# A two-helix minibinder against an actinomycete SCP2 domain

A single arginine, carried on a loop beside short helical stretches, was the only charged residue at the site examined on the target, an SCP2 domain-containing protein from Actinomycetes.

Target sequence: MSTFSSTDEIYEVLTPFYESLTTDPEIGPKFVKADTSFRINVTGPDATFLLDATQDPAVLTTGDEALAGDPAVDLTMSGDDNHRFWLGKINLPVALATRKIKVAGGVTGLLGLVPALAPAYEKYRTHLEEIGRPVDA

Starting 66-residue minibinder: SEEEAAELEAYIAFYNEMLRIIESILRDLEEGENGEEDREEYAELKALYAEVRREREEVRRRLAAQ

Computed backbone of the complex, before any changes:
Amino acid sequence: MSTFSSTDEIYEVLTPFYESLTTDPEIGPKFVKADTSFRINVTGPDATFLLDATQDPAVLTTGDEALAGDPAVDLTMSGDDNHRFWLGKINLPVALATRKIKVAGGVTGLLGLVPALAPAYEKYRTHLEEIGRPVDA
Amino acid sequence: SEEEAAELEAYIAFYNEMLRIIESILRDLEEGENGEEDREEYAELKALYAEVRREREEVRRRLAAQ
Repeated sequence: MSTFSSTDEIYEVLTPFYESLTTDPEIGPKFVKADTSFRINVTGPDATFLLDATQDPAVLTTGDEALAGDPAVDLTMSGDDNHRFWLGKINLPVALATRKIKVAGGVTGLLGLVPALAPAYEKYRTHLEEIGRPVDA
Repeated sequence: SEEEAAELEAYIAFYNEMLRIIESILRDLEEGENGEEDREEYAELKALYAEVRREREEVRRRLAAQ
């Protein structure tokens, strides 16, 4: 069973979470320090997020605006994989190396940031609980 | 500091695991047939390998300076 049943559901669940990362006193500065921009193209169903961390605080756009952007790093993954990533269930080195999660552009900036995102995993679980969604352990 | 060193060591472990996996895939492609798709994939993975290796060495230098 897919984690998300519609594009609207992806935006309803993930948009507030991504926004909370940009304002988080621990995680937000790590995005700004990376000083780059990331697009996440979620598939099946499709949704698009663009995080512009060249600004302080970083700015999130979604949908058509995000699709029209010009990110430095362009990521593609399924909704199930995006969900599992934020639960800390994805072996990211394996996913990137096997191209399960596709990445294009300034990969070095991404590689430096990703290990610093571990605090976000607990934040995602808390977010799911707050909105009444199941957390798959 | 101890916390900074632990963070840098975690980055190194992440990069090492990625490099090992890429090495395995590259080895498999070298043993297989060399079609156009395989050549493009091989080139992309070699470029990724070099990027990850370079980043790992930079982190190693920072750790050694601790």

All structures and effects were computed, and none was measured in a laboratory. Each variant carried replacements in the binder and was compared with the baseline, the best design up to that point.

## The binder's paired helices

In a word, the prediction for p.Tyr11Lys + p.Leu48Ile + p.Glu51Arg + p.Arg54Asp was worse. Helix 1 traded an aromatic ring for a charge, and two charges on helix 2 were reversed. Neither this variant nor the starting design docked reliably, so contacts could not explain the loss.

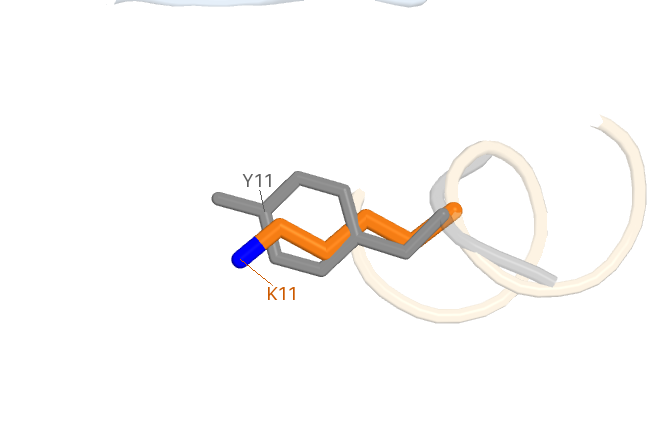
Binder p.Tyr11Lys, with the old binder overlaid on the new pose, old side chain gray and new orange; target residues, elsewhere blue, were too distant to draw. Dashes in these pictures mark polar contacts in a single prediction; a bond that most other predictions lack is treated as absent in the text.

Compared with the baseline, p.Phe14Ile produced about equivalent predicted binding. This helix 1 position lost its ring but stayed hydrophobic, and the binder's placement remained uncertain.

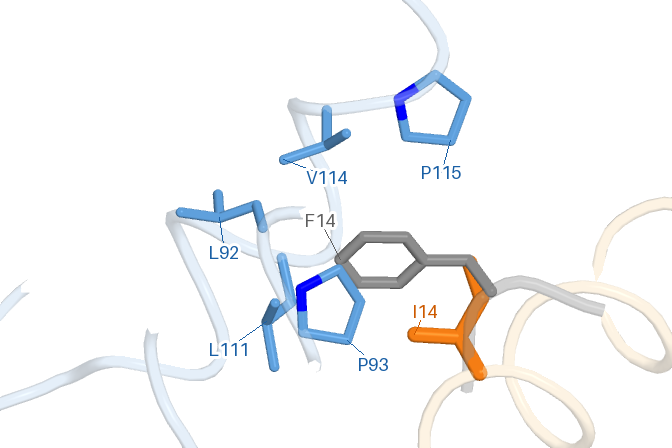
Binder p.Phe14Ile with target Leu92, Pro93, Leu111, Val114 and Pro115.

Variant p.Tyr15Arg + p.Glu44Arg + p.Glu51Val + p.Glu55Gln led to a loss of predicted affinity. It removed three acidic side chains from helix 2 and added an arginine to each helix. Without a dependable pose, the role of that charge shift stayed unclear.

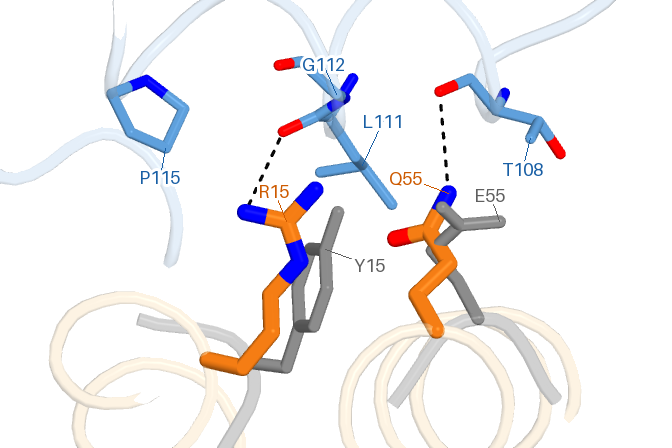
Binder p.Tyr15Arg + p.Glu55Gln with target Thr108, Leu111, Gly112 and Pro115.

With p.Ile22Glu + p.Glu51Val, computed affinity worsened. A hydrophobic position on helix 1 became acidic and the reverse happened on helix 2, but neither change could be tied to a contact.

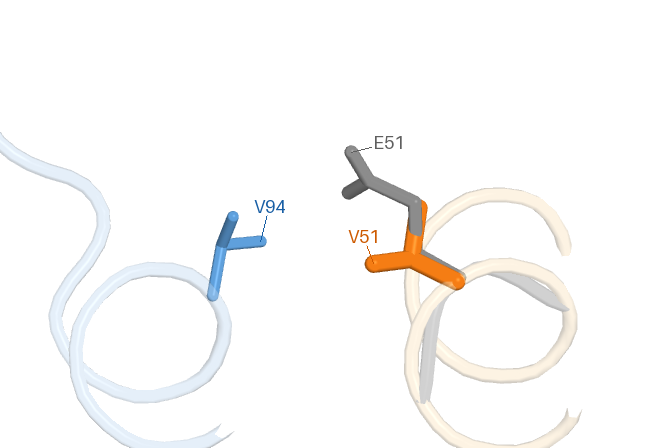
Binder p.Glu51Val with target Val94, the old binder overlaid on the new pose.

The replacement p.Tyr15Leu seemed inconsequential for predicted binding. Helix 1 tolerated a smaller aliphatic side chain in place of the phenol, though the binder still had no settled position.

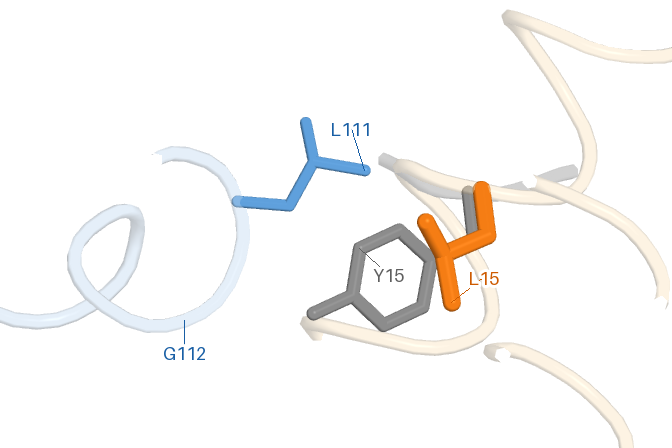
Binder p.Tyr15Leu with target Leu111 and Gly112.

The computed result for p.Phe14Tyr + p.Val52Ile came down to one word: worse. The additions were small, a hydroxyl on helix 1 and a methylene on helix 2, and the uncertain structures did not reveal which mattered.

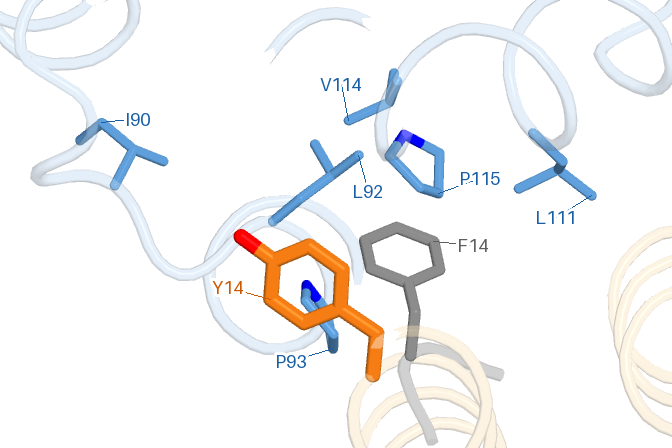
Binder p.Phe14Tyr with target Leu92, Pro93, Leu111 and Val114.

Relative to the baseline, p.Met18Lys gave looser modelled binding. Lysine resembles methionine in length but ends in a charge, so this helix 1 position may have preferred a nonpolar side chain. No reliable contacts were available to confirm that.

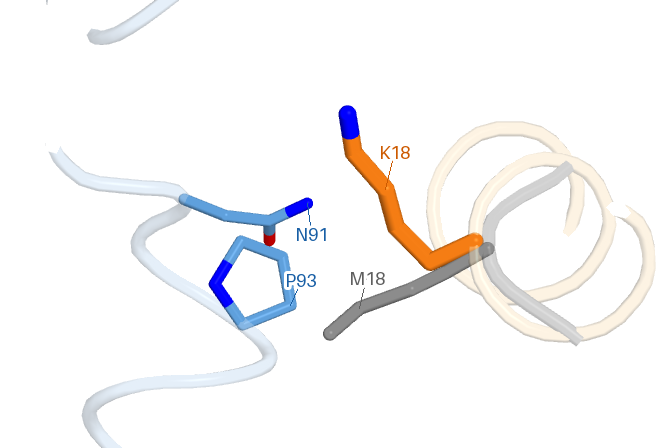
Binder p.Met18Lys with target Asn91 and Pro93, the old binder overlaid on the new pose.

Variant p.Glu55Asn came out near parity in predicted affinity. Shortening and neutralizing this helix 2 side chain left the docking unresolved.

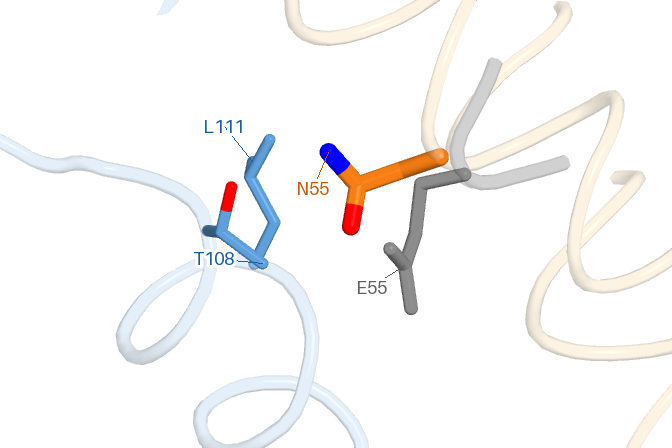
Binder p.Glu55Asn with target Thr108 and Leu111.

For p.Tyr11Lys + p.Met18Ile + p.Leu45Pro + p.Leu48Gln, expected affinity declined. Proline may have disrupted helix 2, and lysine and glutamine reduced the hydrophobic surface, but the cause was not isolated.

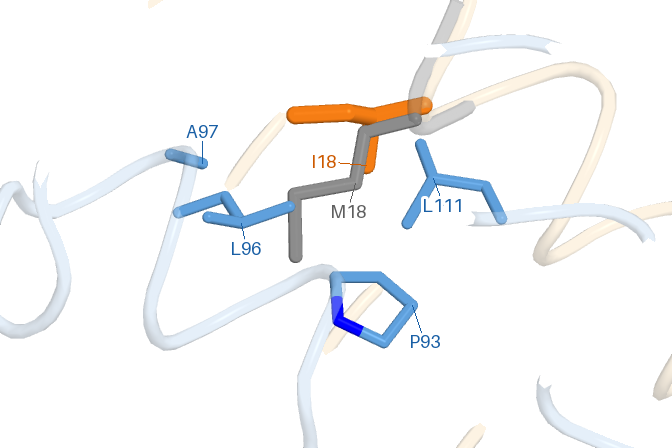
Binder p.Met18Ile with target Pro93, Leu96, Ala97 and Leu111, the old binder overlaid on the new pose.

On its own, p.Phe14Leu appeared unfavorable to predicted binding. Since its isomer isoleucine had been tolerated here, shape may have mattered as well as hydrophobicity, although no trustworthy pose showed how.

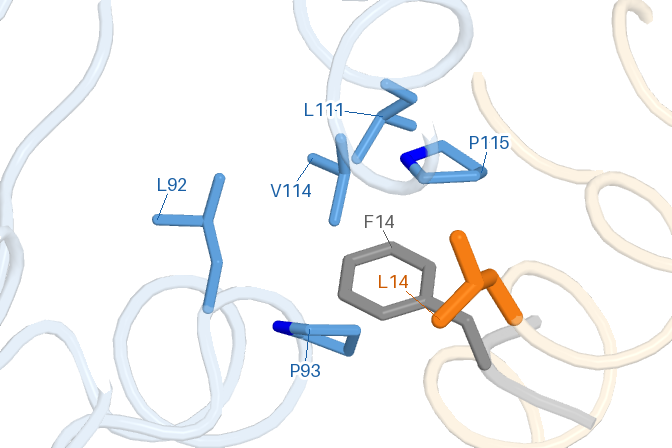
Binder p.Phe14Leu with target Leu92, Pro93, Leu111, Val114 and Pro115.

Put briefly, p.Phe14Asp + p.Met18Phe + p.Ile22Val + p.Glu44Arg was predicted to be worse. It placed an acid among the hydrophobic residues of helix 1, resized two others and reversed a charge on helix 2. Docking stayed ambiguous, and the starting design remained the baseline.

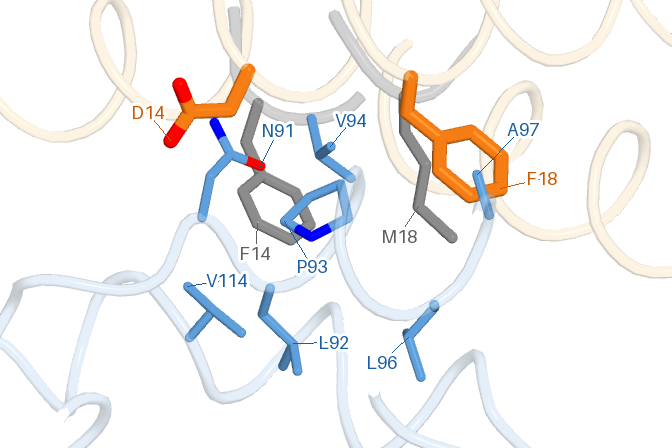
Binder p.Phe14Asp + p.Met18Phe with target Leu92, Pro93, Leu96, Ala97 and Val114.

## The face of helix 1

Against that baseline, p.Ile22Leu produced far tighter predicted binding and was carried forward. The binder now took a well-defined pose, with its Leu22 resting against target Ala97. Moving the side-chain branch one carbon away from the backbone may have improved the fit over this small alanine, and leucine's greater helix propensity may also have helped.

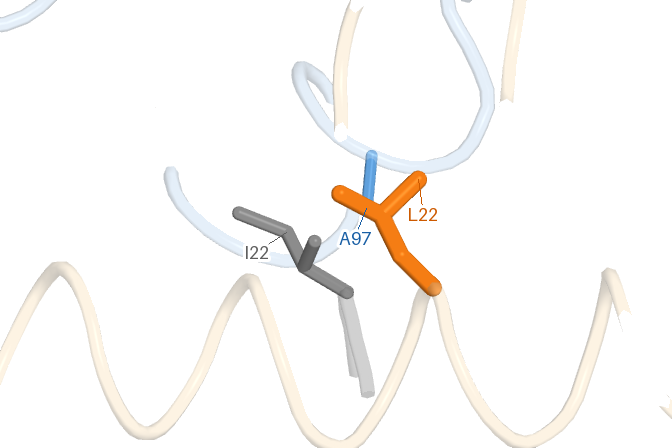
Binder p.Ile22Leu with target Ala97.

Variant p.Tyr11Leu + p.Phe14Arg + p.Met18Arg + p.Arg39Glu brought a large loss of predicted affinity. In the baseline, binder Tyr11 lay against target Thr108 and Leu111. Binder Phe14 covered target Leu92, Pro93, Leu96, Val107 and Leu111, sharing Pro93, Leu96 and Val107 with binder Met18, while binder Arg39 made no lasting contact. The variant no longer docked convincingly, plausibly because this nonpolar patch could not compensate for burying arginine charges, though no single replacement could be blamed.

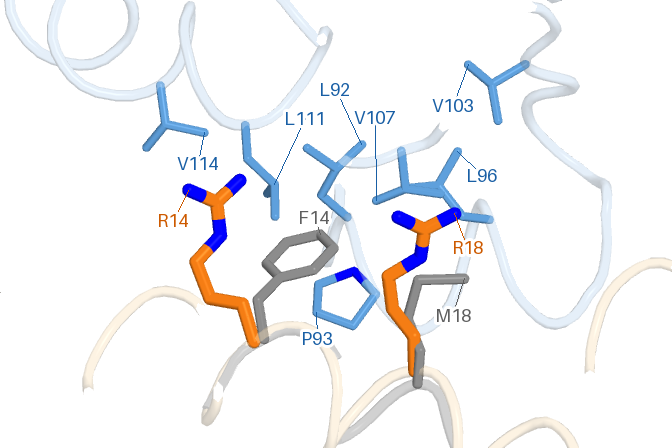
Binder p.Phe14Arg + p.Met18Arg, overlaid on the earlier design's pose, with target Leu92, Pro93, Leu96, Val107 and Leu111.

With p.Tyr15Phe + p.Glu17Gln + p.Ile21Val + p.Val59Ala, computed affinity improved, and all four replacements entered the baseline. Binder Tyr15 had touched target Val107 and Leu111 and hydrogen-bonded to Thr108; Phe15 gave up that bond but lay against all three. Binder Gln17 kept the glutamate's contact with target Pro93 without its charge. The smaller Val21 retained target Ala97 but lost Pro93 and Val94, while binder Met18 newly reached Ala97. Position 59 on helix 2 made no consistent contact before or after. Lower polarity against a largely nonpolar surface may have helped, but the contributions were not separated.

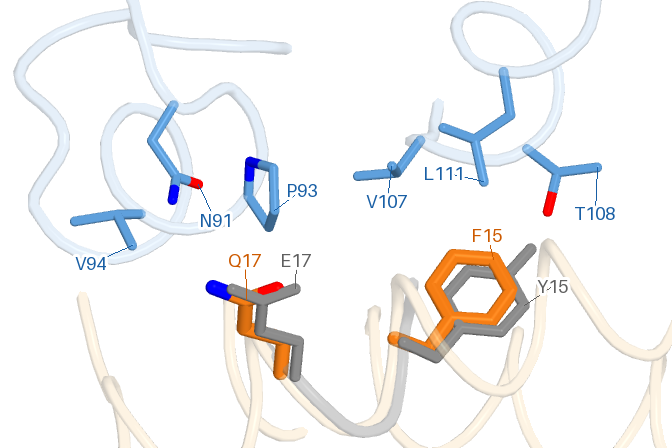
Binder p.Tyr15Phe + p.Glu17Gln with target Pro93, Val107, Thr108 and Leu111.

## The flanks of the interface

The pair p.Ala10Phe + p.Glu57Ala seemed favorable to predicted binding and was kept. On helix 1, Ala10 had made no stable contact, whereas the larger Phe10 reached target Val114, probably extending the hydrophobic interface. Position 57 on helix 2 did not steadily engage the target in either form, though an effect through charge or helix stability remained possible.

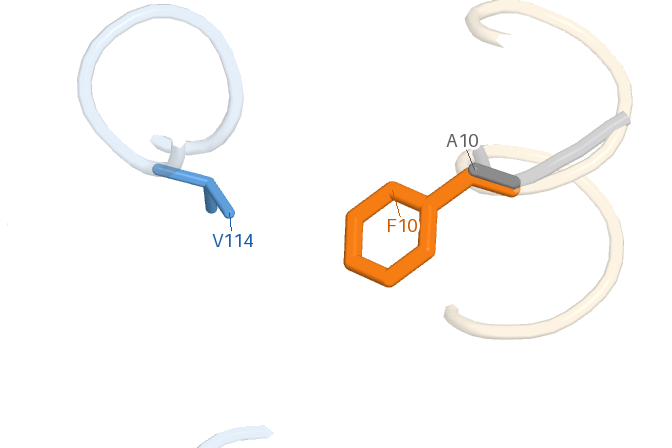
Binder p.Ala10Phe with target Val114.

In short, p.Tyr11Glu + p.Phe15Trp + p.Leu48Ile + p.Glu55Tyr was predicted to be far worse. On helix 2, Glu55 had sat against target Gly106 and Val107, hydrogen-bonding to the backbone of Val107 and Thr108 and to the Thr108 side chain. Tyr55 touched Val107 and Thr108 but formed none of those bonds. On helix 1, Glu11 lost target Thr108 and set a charge beside Leu111, while the bulkier Trp15 kept the partners of Phe15.

Binder Leu48 had only grazed target Leu96, Ala97, Arg99 and Val103, whereas Ile48 settled against Arg99. Elsewhere, binder Phe10 gained target Pro115, but Phe14 and Met18 lost target Val107, and Glu44 no longer lay against target Arg99. The missing hydrogen bonds and added bulk may together have unseated the helices. The earlier neutral result for p.Glu55Asn said little about these bonds, since that baseline had no defined pose.

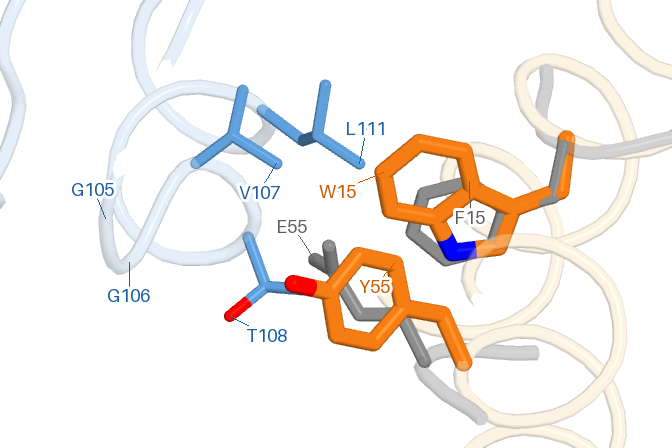
Binder p.Phe15Trp + p.Glu55Tyr with target Gly105, Gly106, Val107, Thr108 and Leu111.

## The whole interface

The best design carried p.Ala10Phe + p.Tyr15Phe + p.Glu17Gln + p.Ile21Val + p.Ile22Leu + p.Glu57Ala + p.Val59Ala. Its interface was confidently modelled, and its predicted binding was far better than that of the starting design.

Final sequence: SEEEAAELEFYIAFFNQMLRVLESILRDLEEGENGEEDREEYAELKALYAEVRRERAEARRRLAAQ

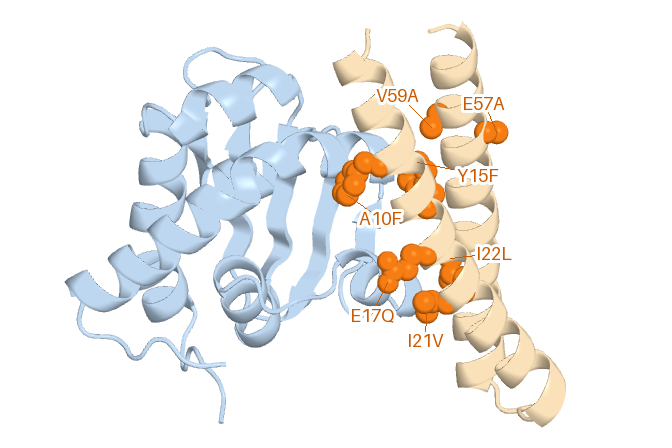
The final complex, with the target pale blue, the binder pale orange and side chains that differ from the start as orange spheres.

The predictions favored a largely nonpolar face on binder helix 1. Aromatic Phe10, Tyr11, Phe14 and Phe15, together with flexible Met18, covered the target patch around Pro93, Leu96, Val107, Leu111 and Val114, and neutral Gln17 flanked target Pro93. Farther along, aliphatic Val21 and Leu22 met target Ala97, and Ile25 met target Thr98. Leucine at position 22 was the only improvement traced to a single replacement.

On helix 2, the favored design kept two acids: Glu44 formed a salt bridge with target Arg99, which binder Leu45 also touched, and Glu55 hydrogen-bonded to target Val107 and Thr108. The predictions disfavored lysine at binder position 18 and leucine at 14, each tested alone in the starting design. On the weaker evidence of combined replacements, they also disfavored charges at 11, 14, 15 or 22, proline within helix 2, and bulkier rings at 15 and 55.